# A nanobody against a gammaproteobacterial cupin

The nanobody in this study covers a patch of strands and adjoining loops on a cupin from Gammaproteobacteria. The surface is chemically mixed, with acidic side chains and small polar residues lying among prolines and aromatic rings.

Target sequence: MAKPKNRADLPEGFTYRGTLPTDPNGVELMLEGWDAGTSEPPHCHPGDDMTVMSQGEMHVQFYVVENNKLVKDGPVEIYKQGETAYIRKGQIHSVNYVNTCKLVYVHNGAFDFIESELPMADDA

Starting nanobody sequence: QLQLVESGGGLVQAGGSLRLSCTASGFSYYMGWFRQGPGKEREFVAYINGKGNWTYYADSVKGRFTISRDNAKNTLYLQMNSLKSEDTAVYYCAATDKPRWRRGSKYDYWGKGTRVTVSS

Predicted starting complex, target first:
């Protein structure tokens, strides 16, 4: 494994940026474990996040609001070991953990779980 | 220390119905049903969140089984319809008393199970 070189050795135009515990623009990482068959109802977050799967299969369904109801927004997204899910601020989604999952959850700002109070649209 | 006690198991003919109950000694943030058939590993059956307004089912039972809860009674239910011989198993109730959004989600407490036998 090659060791990183100092900044003088970096390619032109390449910049390095790290997150420090005291960096006000930094991110927080959570190591998470989820048992098989757990589920998150439709919710959103106040900031952007990403989830890197280290083990297992996570299914994400996105939603939009139409006529004051939740409507599925596209197909279920499937994330397996090594894959990354990106979820933007305010994006409504639900999550199913098909088997035992381990993952790294990365978010900016304060974390919150803002559960949607809207009903699901009828199946039509 | 949450305690879970299942009831309602028994012998039923294929095509029949059965309702399982799980009484919890206190509040649970979410609950689920699992089952273990003869010679098989324990498998997920159904999930319900704390409010009782969000559910998730294994494909093998979707459309036939309904999970619900009565928070006033701290009781979880599994309504099983159109039963098949492959539904024969010991059914387990599982729960946690921890908020899910802070630390991920794990079932910390398990009942001892109730046996369901589906005869042809």
């Amino acid at each position: 494994m090659a060791k990183p070189k100092n900044r003088a050795d970096l390619p032109e135009g390449f910049t390095y940026r790290g997150t420090l515990p005291t960096d006000p623009n930094g991110v927080e990482l959570m190591l998470e474990g989820w048992d098989a068959g757990t589920s998150e109802p439709p919710h959103c977050h106040p900031g952007d996040d990403m989830t890197v799967m280290s083990q297992g299969e996570m299914h994400v369904q996105f939603y939009v609001v139409e006529n004051n109801k939740l409507v599925k927004d596209g197909p279920v997204e499937i994330y397996k070991q090594g894959e990354t899910a990106y979820i933007r601020k305010g994006q409504i989604h639900s999550v199913n953990y098909v088997n035992t999952c381990k993952l790294v959850y990365v978010h900016n700002g304060a974390f919150d779980f803002i559960e949607s109070e809207l009903p699901m649209a009828d199946d039509a | 220390q949450l305690q879970l006690v299942e009831s309602g198991g028994g012998l039923v003919q294929a095509g029949g119905s059965l309702r399982l109950s799980c009484t919890a000694s206190g509040f649970s943030y979410y609950m689920g049903w699992f089952r273990q058939g003869p010679g098989k590993e324990r498998e997920f059956v159904a999930y319900i969140n704390g409010k009782g307004n969000w559910t998730y089912y294994a494909d093998s039972v979707k459309g036939r089984f309904t999970i619900s809860r009565d928070n006033a009674k701290n009781t979880l239910y599994l309504q099983m319809n159109s039963l098949k011989s492959e539904d024969t198993a010991v059914y387990y109730c599982a729960a946690t008393d921890k908020p899910r959004w802070r630390r991920g989600s794990k079932y910390d407490y398990w009942g001892k199970g109730t046996r369901v036998t589906v005869s042809s």

All structures and outcomes here are computed predictions, and none has been confirmed by experiment. Residues are numbered sequentially along each chain, without an antibody numbering scheme. Each trial makes one substitution in the running best, which at first is the starting nanobody.

## Trial 1: Trp54 to Val

Binder Trp54, in the second hypervariable loop (CDR2), hydrogen-bonds to target Ser39 and rests against target Glu40, Pro41, Pro42 and Ser94. The valine variant has lower predicted affinity than the running best. It cannot be placed reliably on the target, so its contacts are unknown. Valine lacks both the broad face and the NH donor of the indole, which probably accounts for the loss.

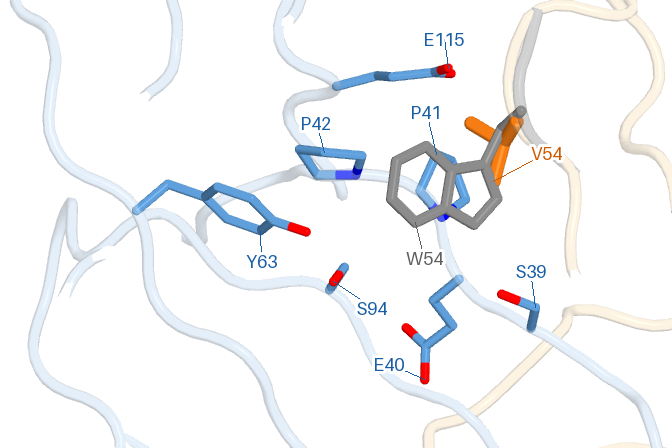
Trp54 to Val is overlaid on the earlier pose, with the old side chain gray, the new one orange and target residues, including Ser39, Pro41 and Pro42, blue. Dashes in these pictures mark polar contacts in a single prediction; only those that persist from model to model count as bonds in the text.

## Trial 2: Gly104 to Thr

Binder Gly104, in CDR3, only grazes target Gly33 and Trp34. Threonine here reads as a loss for predicted binding, and no dependable arrangement of the complex emerges. A branched side chain may crowd the target, or the loop may need backbone angles that suit glycine.

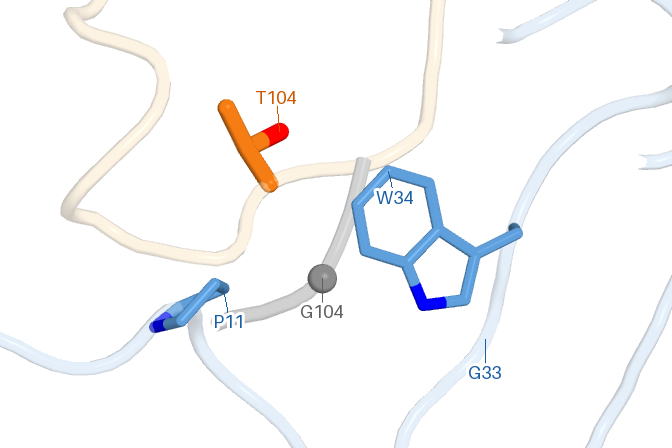
Gly104 to Thr is shown near target Pro11, Gly33 and Trp34.

## Trial 3: Asn49 to Tyr

Binder Asn49, in CDR2, makes light contact with target Pro41 and Glu115. The prediction places the tyrosine variant below the running best and leaves its position on the target uncertain. One possibility is that the ring needs more room than the small amide leaves behind.

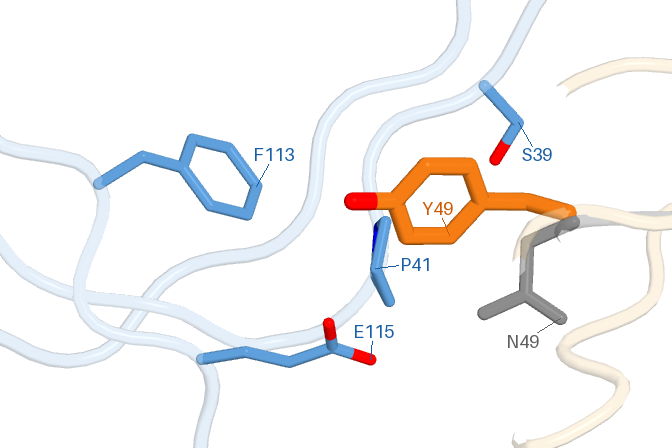
Asn49 to Tyr is overlaid on the earlier pose, beside target Ser39, Pro41, Phe113 and Glu115.

## Trial 4: Ser105 to His

Binder Ser105, in CDR3, sits against target Trp34 and Thr38. With histidine, the computed outcome is weaker engagement of the target. The new contacts cannot be assigned, but an imidazole is plausibly too large for a space that serine fits closely.

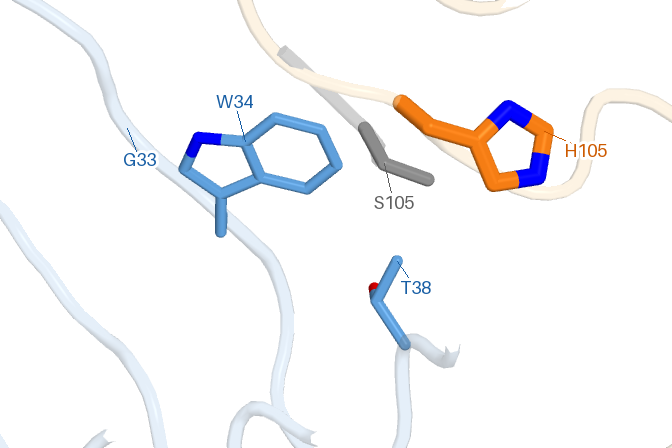
Ser105 to His is shown with target Gly33, Trp34 and Thr38.

## Trial 5: Lys51 to Tyr

Binder Lys51, in CDR2, forms a salt bridge with target Glu117. Predicted affinity is lower for the tyrosine variant than for the running best, and its binding mode is unresolved. A neutral ring cannot make the ion pair, so the loss of positive charge near an acidic stretch of the target is a likely cause.

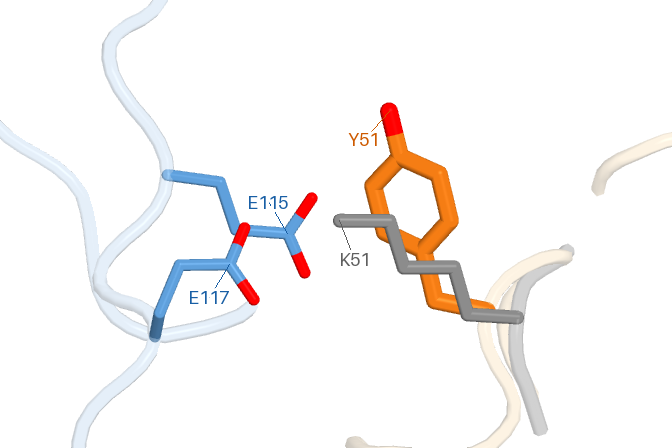
Lys51 to Tyr is overlaid on the earlier pose, near target Glu115 and Glu117.

## Trial 6: Tyr107 to Gly

Binder Tyr107, late in CDR3, lies against target Asp35 and Thr38, and its backbone hydrogen-bonds to that aspartate. Glycine amounts to a loss for modelled binding, with no trustworthy placement of the nanobody. The backbone bond could survive in principle, but removing the ring takes away packing surface and probably loosens the segment that presents the bond.

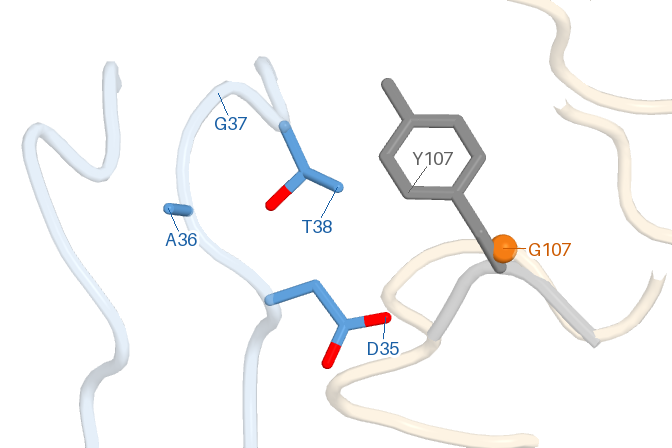
Tyr107 to Gly is overlaid on the earlier pose, alongside target Asp35 through Thr38.

## Trial 7: Trp54 to Ile

Isoleucine replaces the binder indole that bonds to target Ser39 and covers target Pro41 and Pro42. The computed ranking puts the variant below the running best. Its geometry is uncertain, but the result suggests that hydrophobic character alone does not replace a flat ring bearing a hydrogen-bond donor.

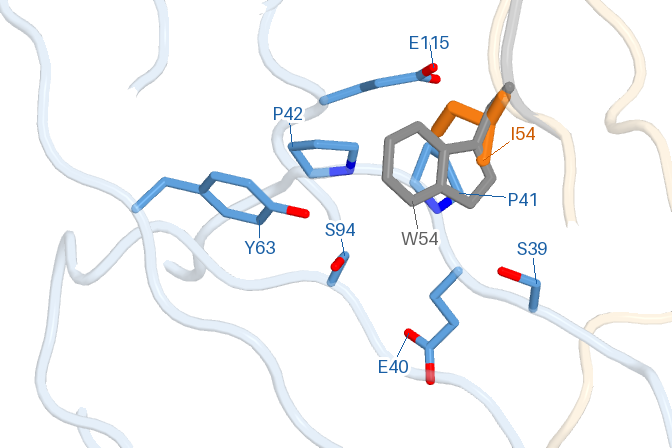
Trp54 to Ile is overlaid on the earlier pose, with target Ser39 through Pro42 and Ser94.

## Trial 8: Tyr30 to Arg

Binder Tyr30, in CDR1, has no persistent contact with the target. The predicted outcome of arginine here is poorer engagement, without a well-defined complex. The contacts do not explain this result, although the tyrosine may help support the nanobody's own loops. The starting sequence remains the running best.

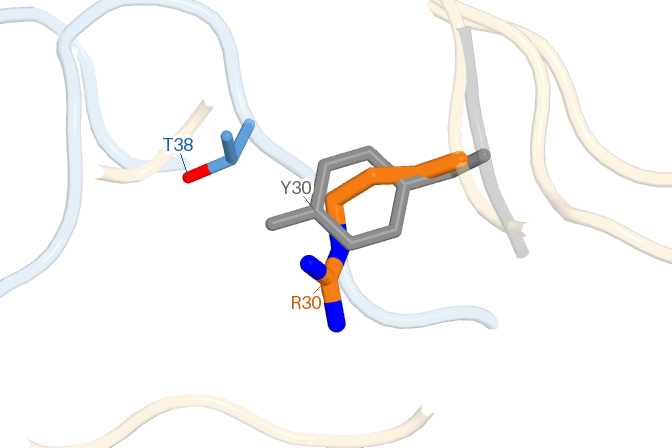
Tyr30 to Arg is overlaid on the earlier pose, with target Thr38.

## Trial 9: Ser28 to Gly

Binder Ser28, also in CDR1, likewise makes no lasting contact with the target. The glycine variant has far higher predicted affinity than the running best, and the substitution is carried forward.

Gly28 makes no steady contact either, while elsewhere binder Tyr47 gains packing against target Gly37. That addition hardly explains so large an effect. Glycine may let CDR1 adopt a backbone shape that helps the neighbouring loops settle on the target.

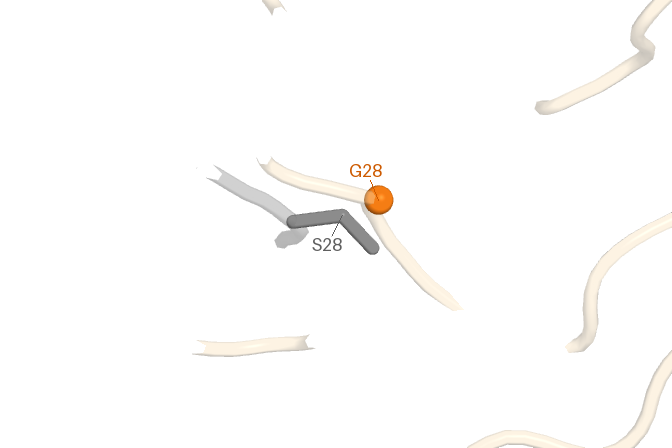
Ser28 to Gly is shown with no target residue close enough to be drawn.

## Trial 10: Trp54 to Leu

In the new running best, binder Trp54 keeps its bond to target Ser39 and its seat on target Glu40, Pro41, Pro42 and Ser94. Leucine represents a large loss for predicted binding, and the variant has no reliable docked position. Like valine and isoleucine, it offers neither an aromatic face nor a donor, which is probably their shared weakness.

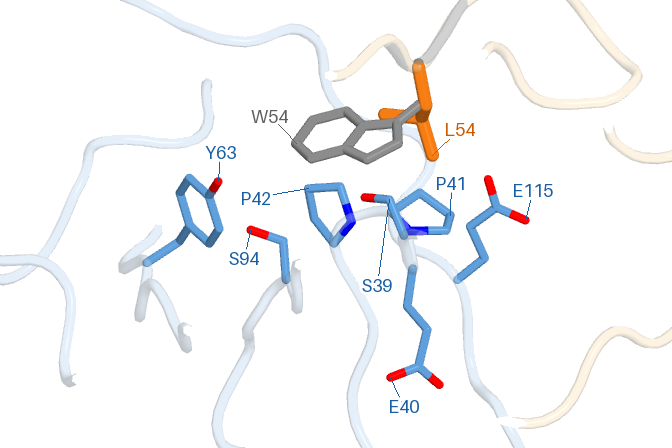
Trp54 to Leu is overlaid on the earlier pose, beside target Ser39 through Pro42 and Ser94.

## Trial 11: Tyr107 to Leu

Binder Tyr107 now contacts target Asp35, Gly37 and Thr38, and hydrogen-bonds to the backbone of Gly37 in addition to its own backbone bond with Asp35. The prediction places the leucine variant far below the running best. Its contacts are undetermined. Leucine retains bulk but cannot hydrogen-bond through its side chain, so the ring, the hydroxyl or both appear to matter.

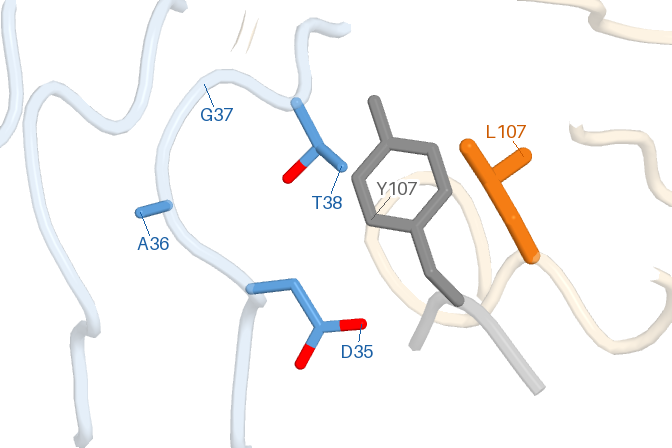
Tyr107 to Leu is shown with target Asp35, Ala36, Gly37 and Thr38.

## Trial 12: Arg100 to Leu

Binder Arg100, in CDR3, only brushes target Pro11 in the running best, although it pairs with target Glu40 in the starting complex. With leucine, the computed outcome is a large loss of engagement, and no clear binding mode remains. So light a contact does not explain the drop. A long, positive side chain may suit this acidic surface in more than one arrangement.

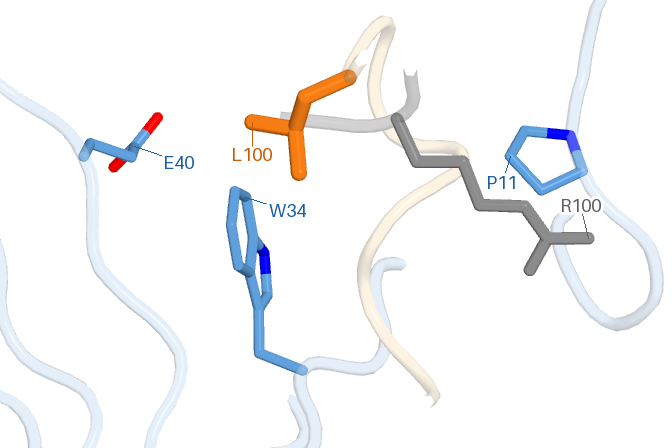
Arg100 to Leu is overlaid on the earlier pose, near target Pro11, Trp34 and Glu40.

## Trial 13: Lys51 to Asn

In the running best, binder Lys51 shows only a marginal contact with target Glu115. The asparagine variant has far lower predicted affinity and cannot be positioned with confidence. Asparagine and tyrosine differ greatly in size but are both neutral, which points to charge as the useful property even where no steady salt bridge appears.

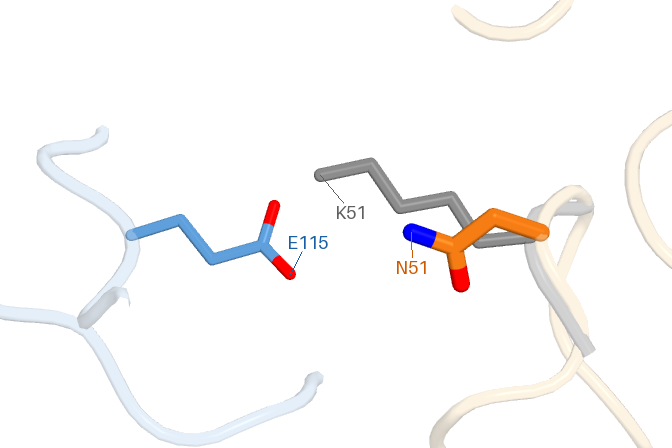
Lys51 to Asn is overlaid on the earlier pose, next to target Glu115.

## Trial 14: Tyr107 to Met

Methionine replaces the binder tyrosine that lies along target Asp35, Gly37 and Thr38. The substitution is a large loss for modelled binding and leaves the complex ill-defined. A flexible chain apparently cannot stand in for the rigid, hydrogen-bonding phenol, in keeping with the glycine and leucine results.

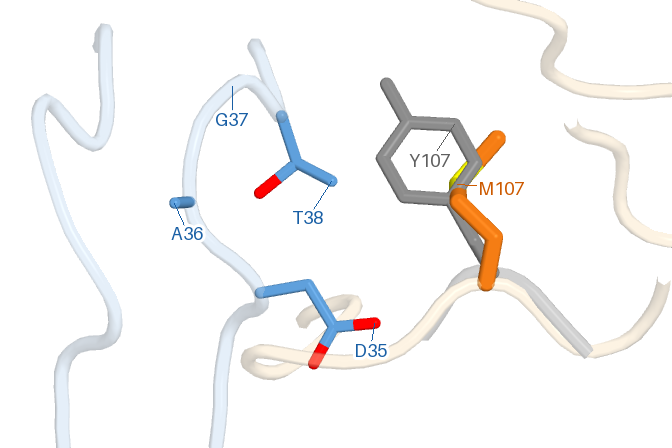
Tyr107 to Met is overlaid on the earlier pose, beside target Asp35 through Thr38.

## Trial 15: Tyr47 to His

Binder Tyr47, on the strand leading into CDR2, presses against target Gly37, Thr38 and Ser39 and hydrogen-bonds to the backbone of that serine. The computed ranking puts histidine far below the running best, with no dependable structure for the complex. Although aromatic and able to hydrogen-bond, histidine is shorter and probably cannot reach the same backbone group while covering the same surface.

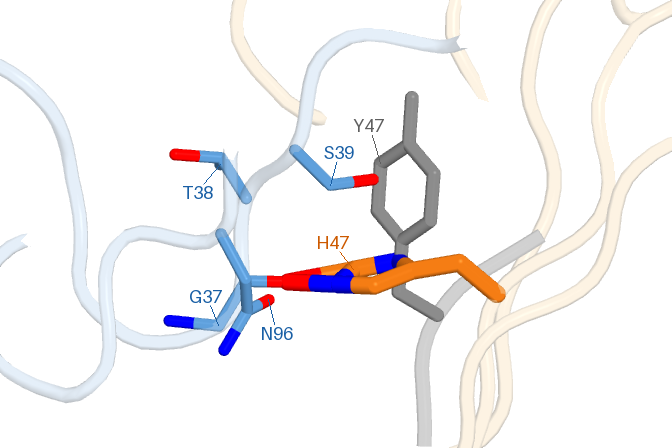
Tyr47 to His is shown with target Gly37, Thr38, Ser39 and Asn96.

## Trial 16: Arg102 to Gly

Binder Arg102, in CDR3, leans on target Phe111 and Phe113. The predicted outcome of glycine here is a large improvement in engagement, and the substitution joins Gly28 in the running best.

Gly102 retains just a glancing contact with target Phe113, but its neighbours gain. Binder Arg100 and Trp101 now pack against target Asp9, and Arg100 hydrogen-bonds to the backbone of target Leu10. In exchange, binder Tyr47, Ser105 and Tyr107 lose packing with target Gly37, Thr38 and Asp35, respectively. The likely reading is that a small, flexible residue lets CDR3 settle against the target's N-terminal loop, and that this outweighs the contacts given up.

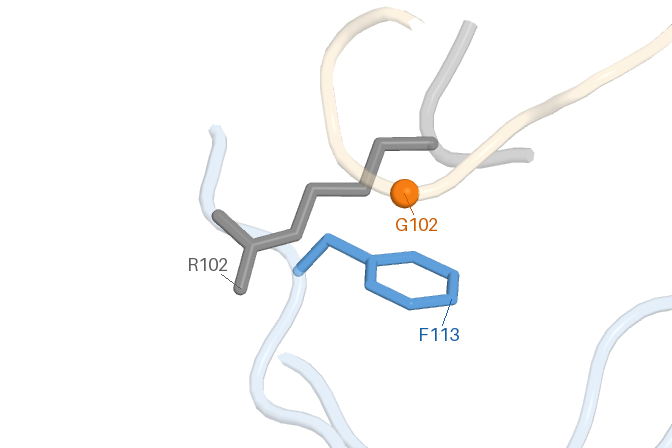
Arg102 to Gly is shown near target Phe113, with the old binder overlaid on the new pose.

## Trial 17: Trp54 to Val

Valine is now tried with both new glycines present, where binder Trp54 still bonds to target Ser39 and covers target Glu40, Pro41, Pro42 and Ser94. Predicted affinity is far lower than for the running best, and the variant finds no convincing placement. The altered CDR3 does not appear to make the indole dispensable.

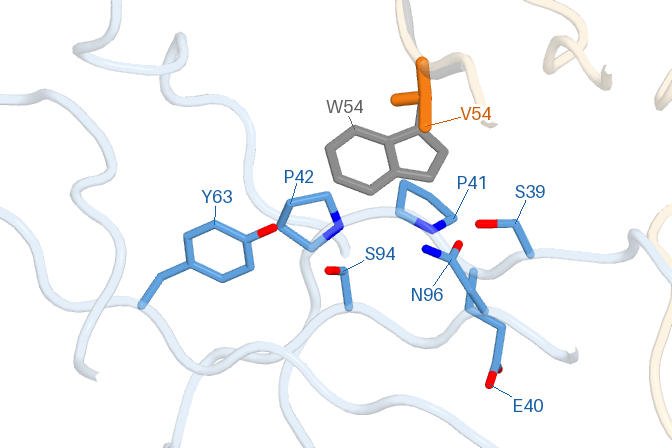
Trp54 to Val is overlaid on the earlier pose, with target Ser39 through Pro42, Ser94 and Asn96.

## Trial 18: Arg103 to Ser

Binder Arg103, in CDR3, lies among target Pro11, Trp34, Phe111 and Phe113 and forms salt bridges with target Glu32 and Glu40. Serine counts as a loss for predicted binding and is not kept. It preserves only the contact with target Pro11. Arginine probably suits this site because it can lie against aromatic rings while delivering a positive charge to the carboxylates.

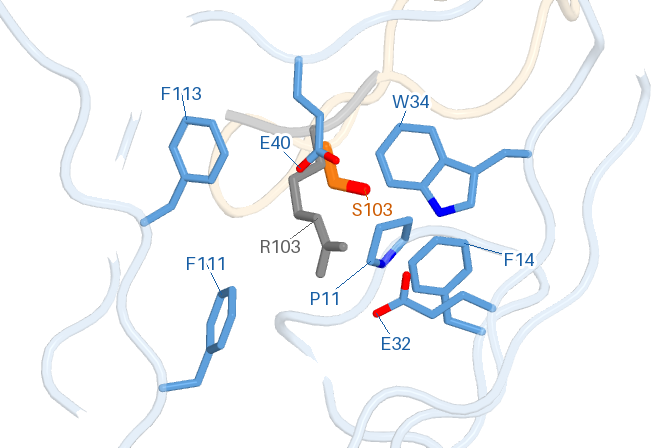
Arg103 to Ser is shown among target Pro11, Glu32, Trp34, Glu40, Phe111 and Phe113.

## The overall best: Ser28 to Gly with Arg102 to Gly

The best design carries these two substitutions and ranks far above the start in predicted binding, with a confidently modelled interface.

Final nanobody sequence: QLQLVESGGGLVQAGGSLRLSCTASGFGYYMGWFRQGPGKEREFVAYINGKGNWTYYADSVKGRFTISRDNAKNTLYLQMNSLKSEDTAVYYCAATDKPRWGRGSKYDYWGKGTRVTVSS

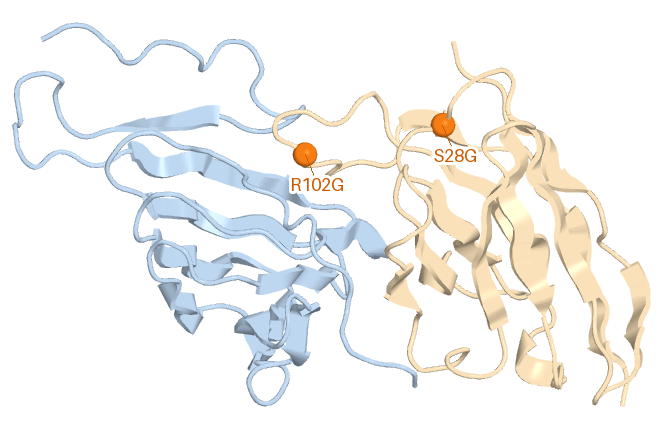
The whole final complex is shown with the target pale blue, the binder pale orange and the changed positions, 28 and 102, as orange spheres.

## What this target wants from a binder

Along the target segment from Asp35 to Pro42, the predictions favor large aromatic side chains that can also hydrogen-bond: binder Trp54, Tyr47 and Tyr107. Binder Phe44, Tyr56 and Trp101 add packing across the interface, though no trial tests them.

Near the target's acidic residues, they favor positive charge. In the final model, binder Arg103 pairs with target Glu32 and Glu40, binder Lys51 pairs with target Glu117, and binder Arg100 lies along target Asp9 to Pro11. They also favor glycine at binder positions 28 and 102, probably for its effect on loop shape.

The substitutions to avoid, on these predictions, are aliphatic or smaller replacements for the three tested aromatic anchors, neutral residues at binder positions 51, 100 and 103, and added bulk at binder Asn49, Gly104 and Ser105. Arginine in place of binder Tyr30 is also disfavored, a reminder that a residue with no steady target contact is not necessarily free to change.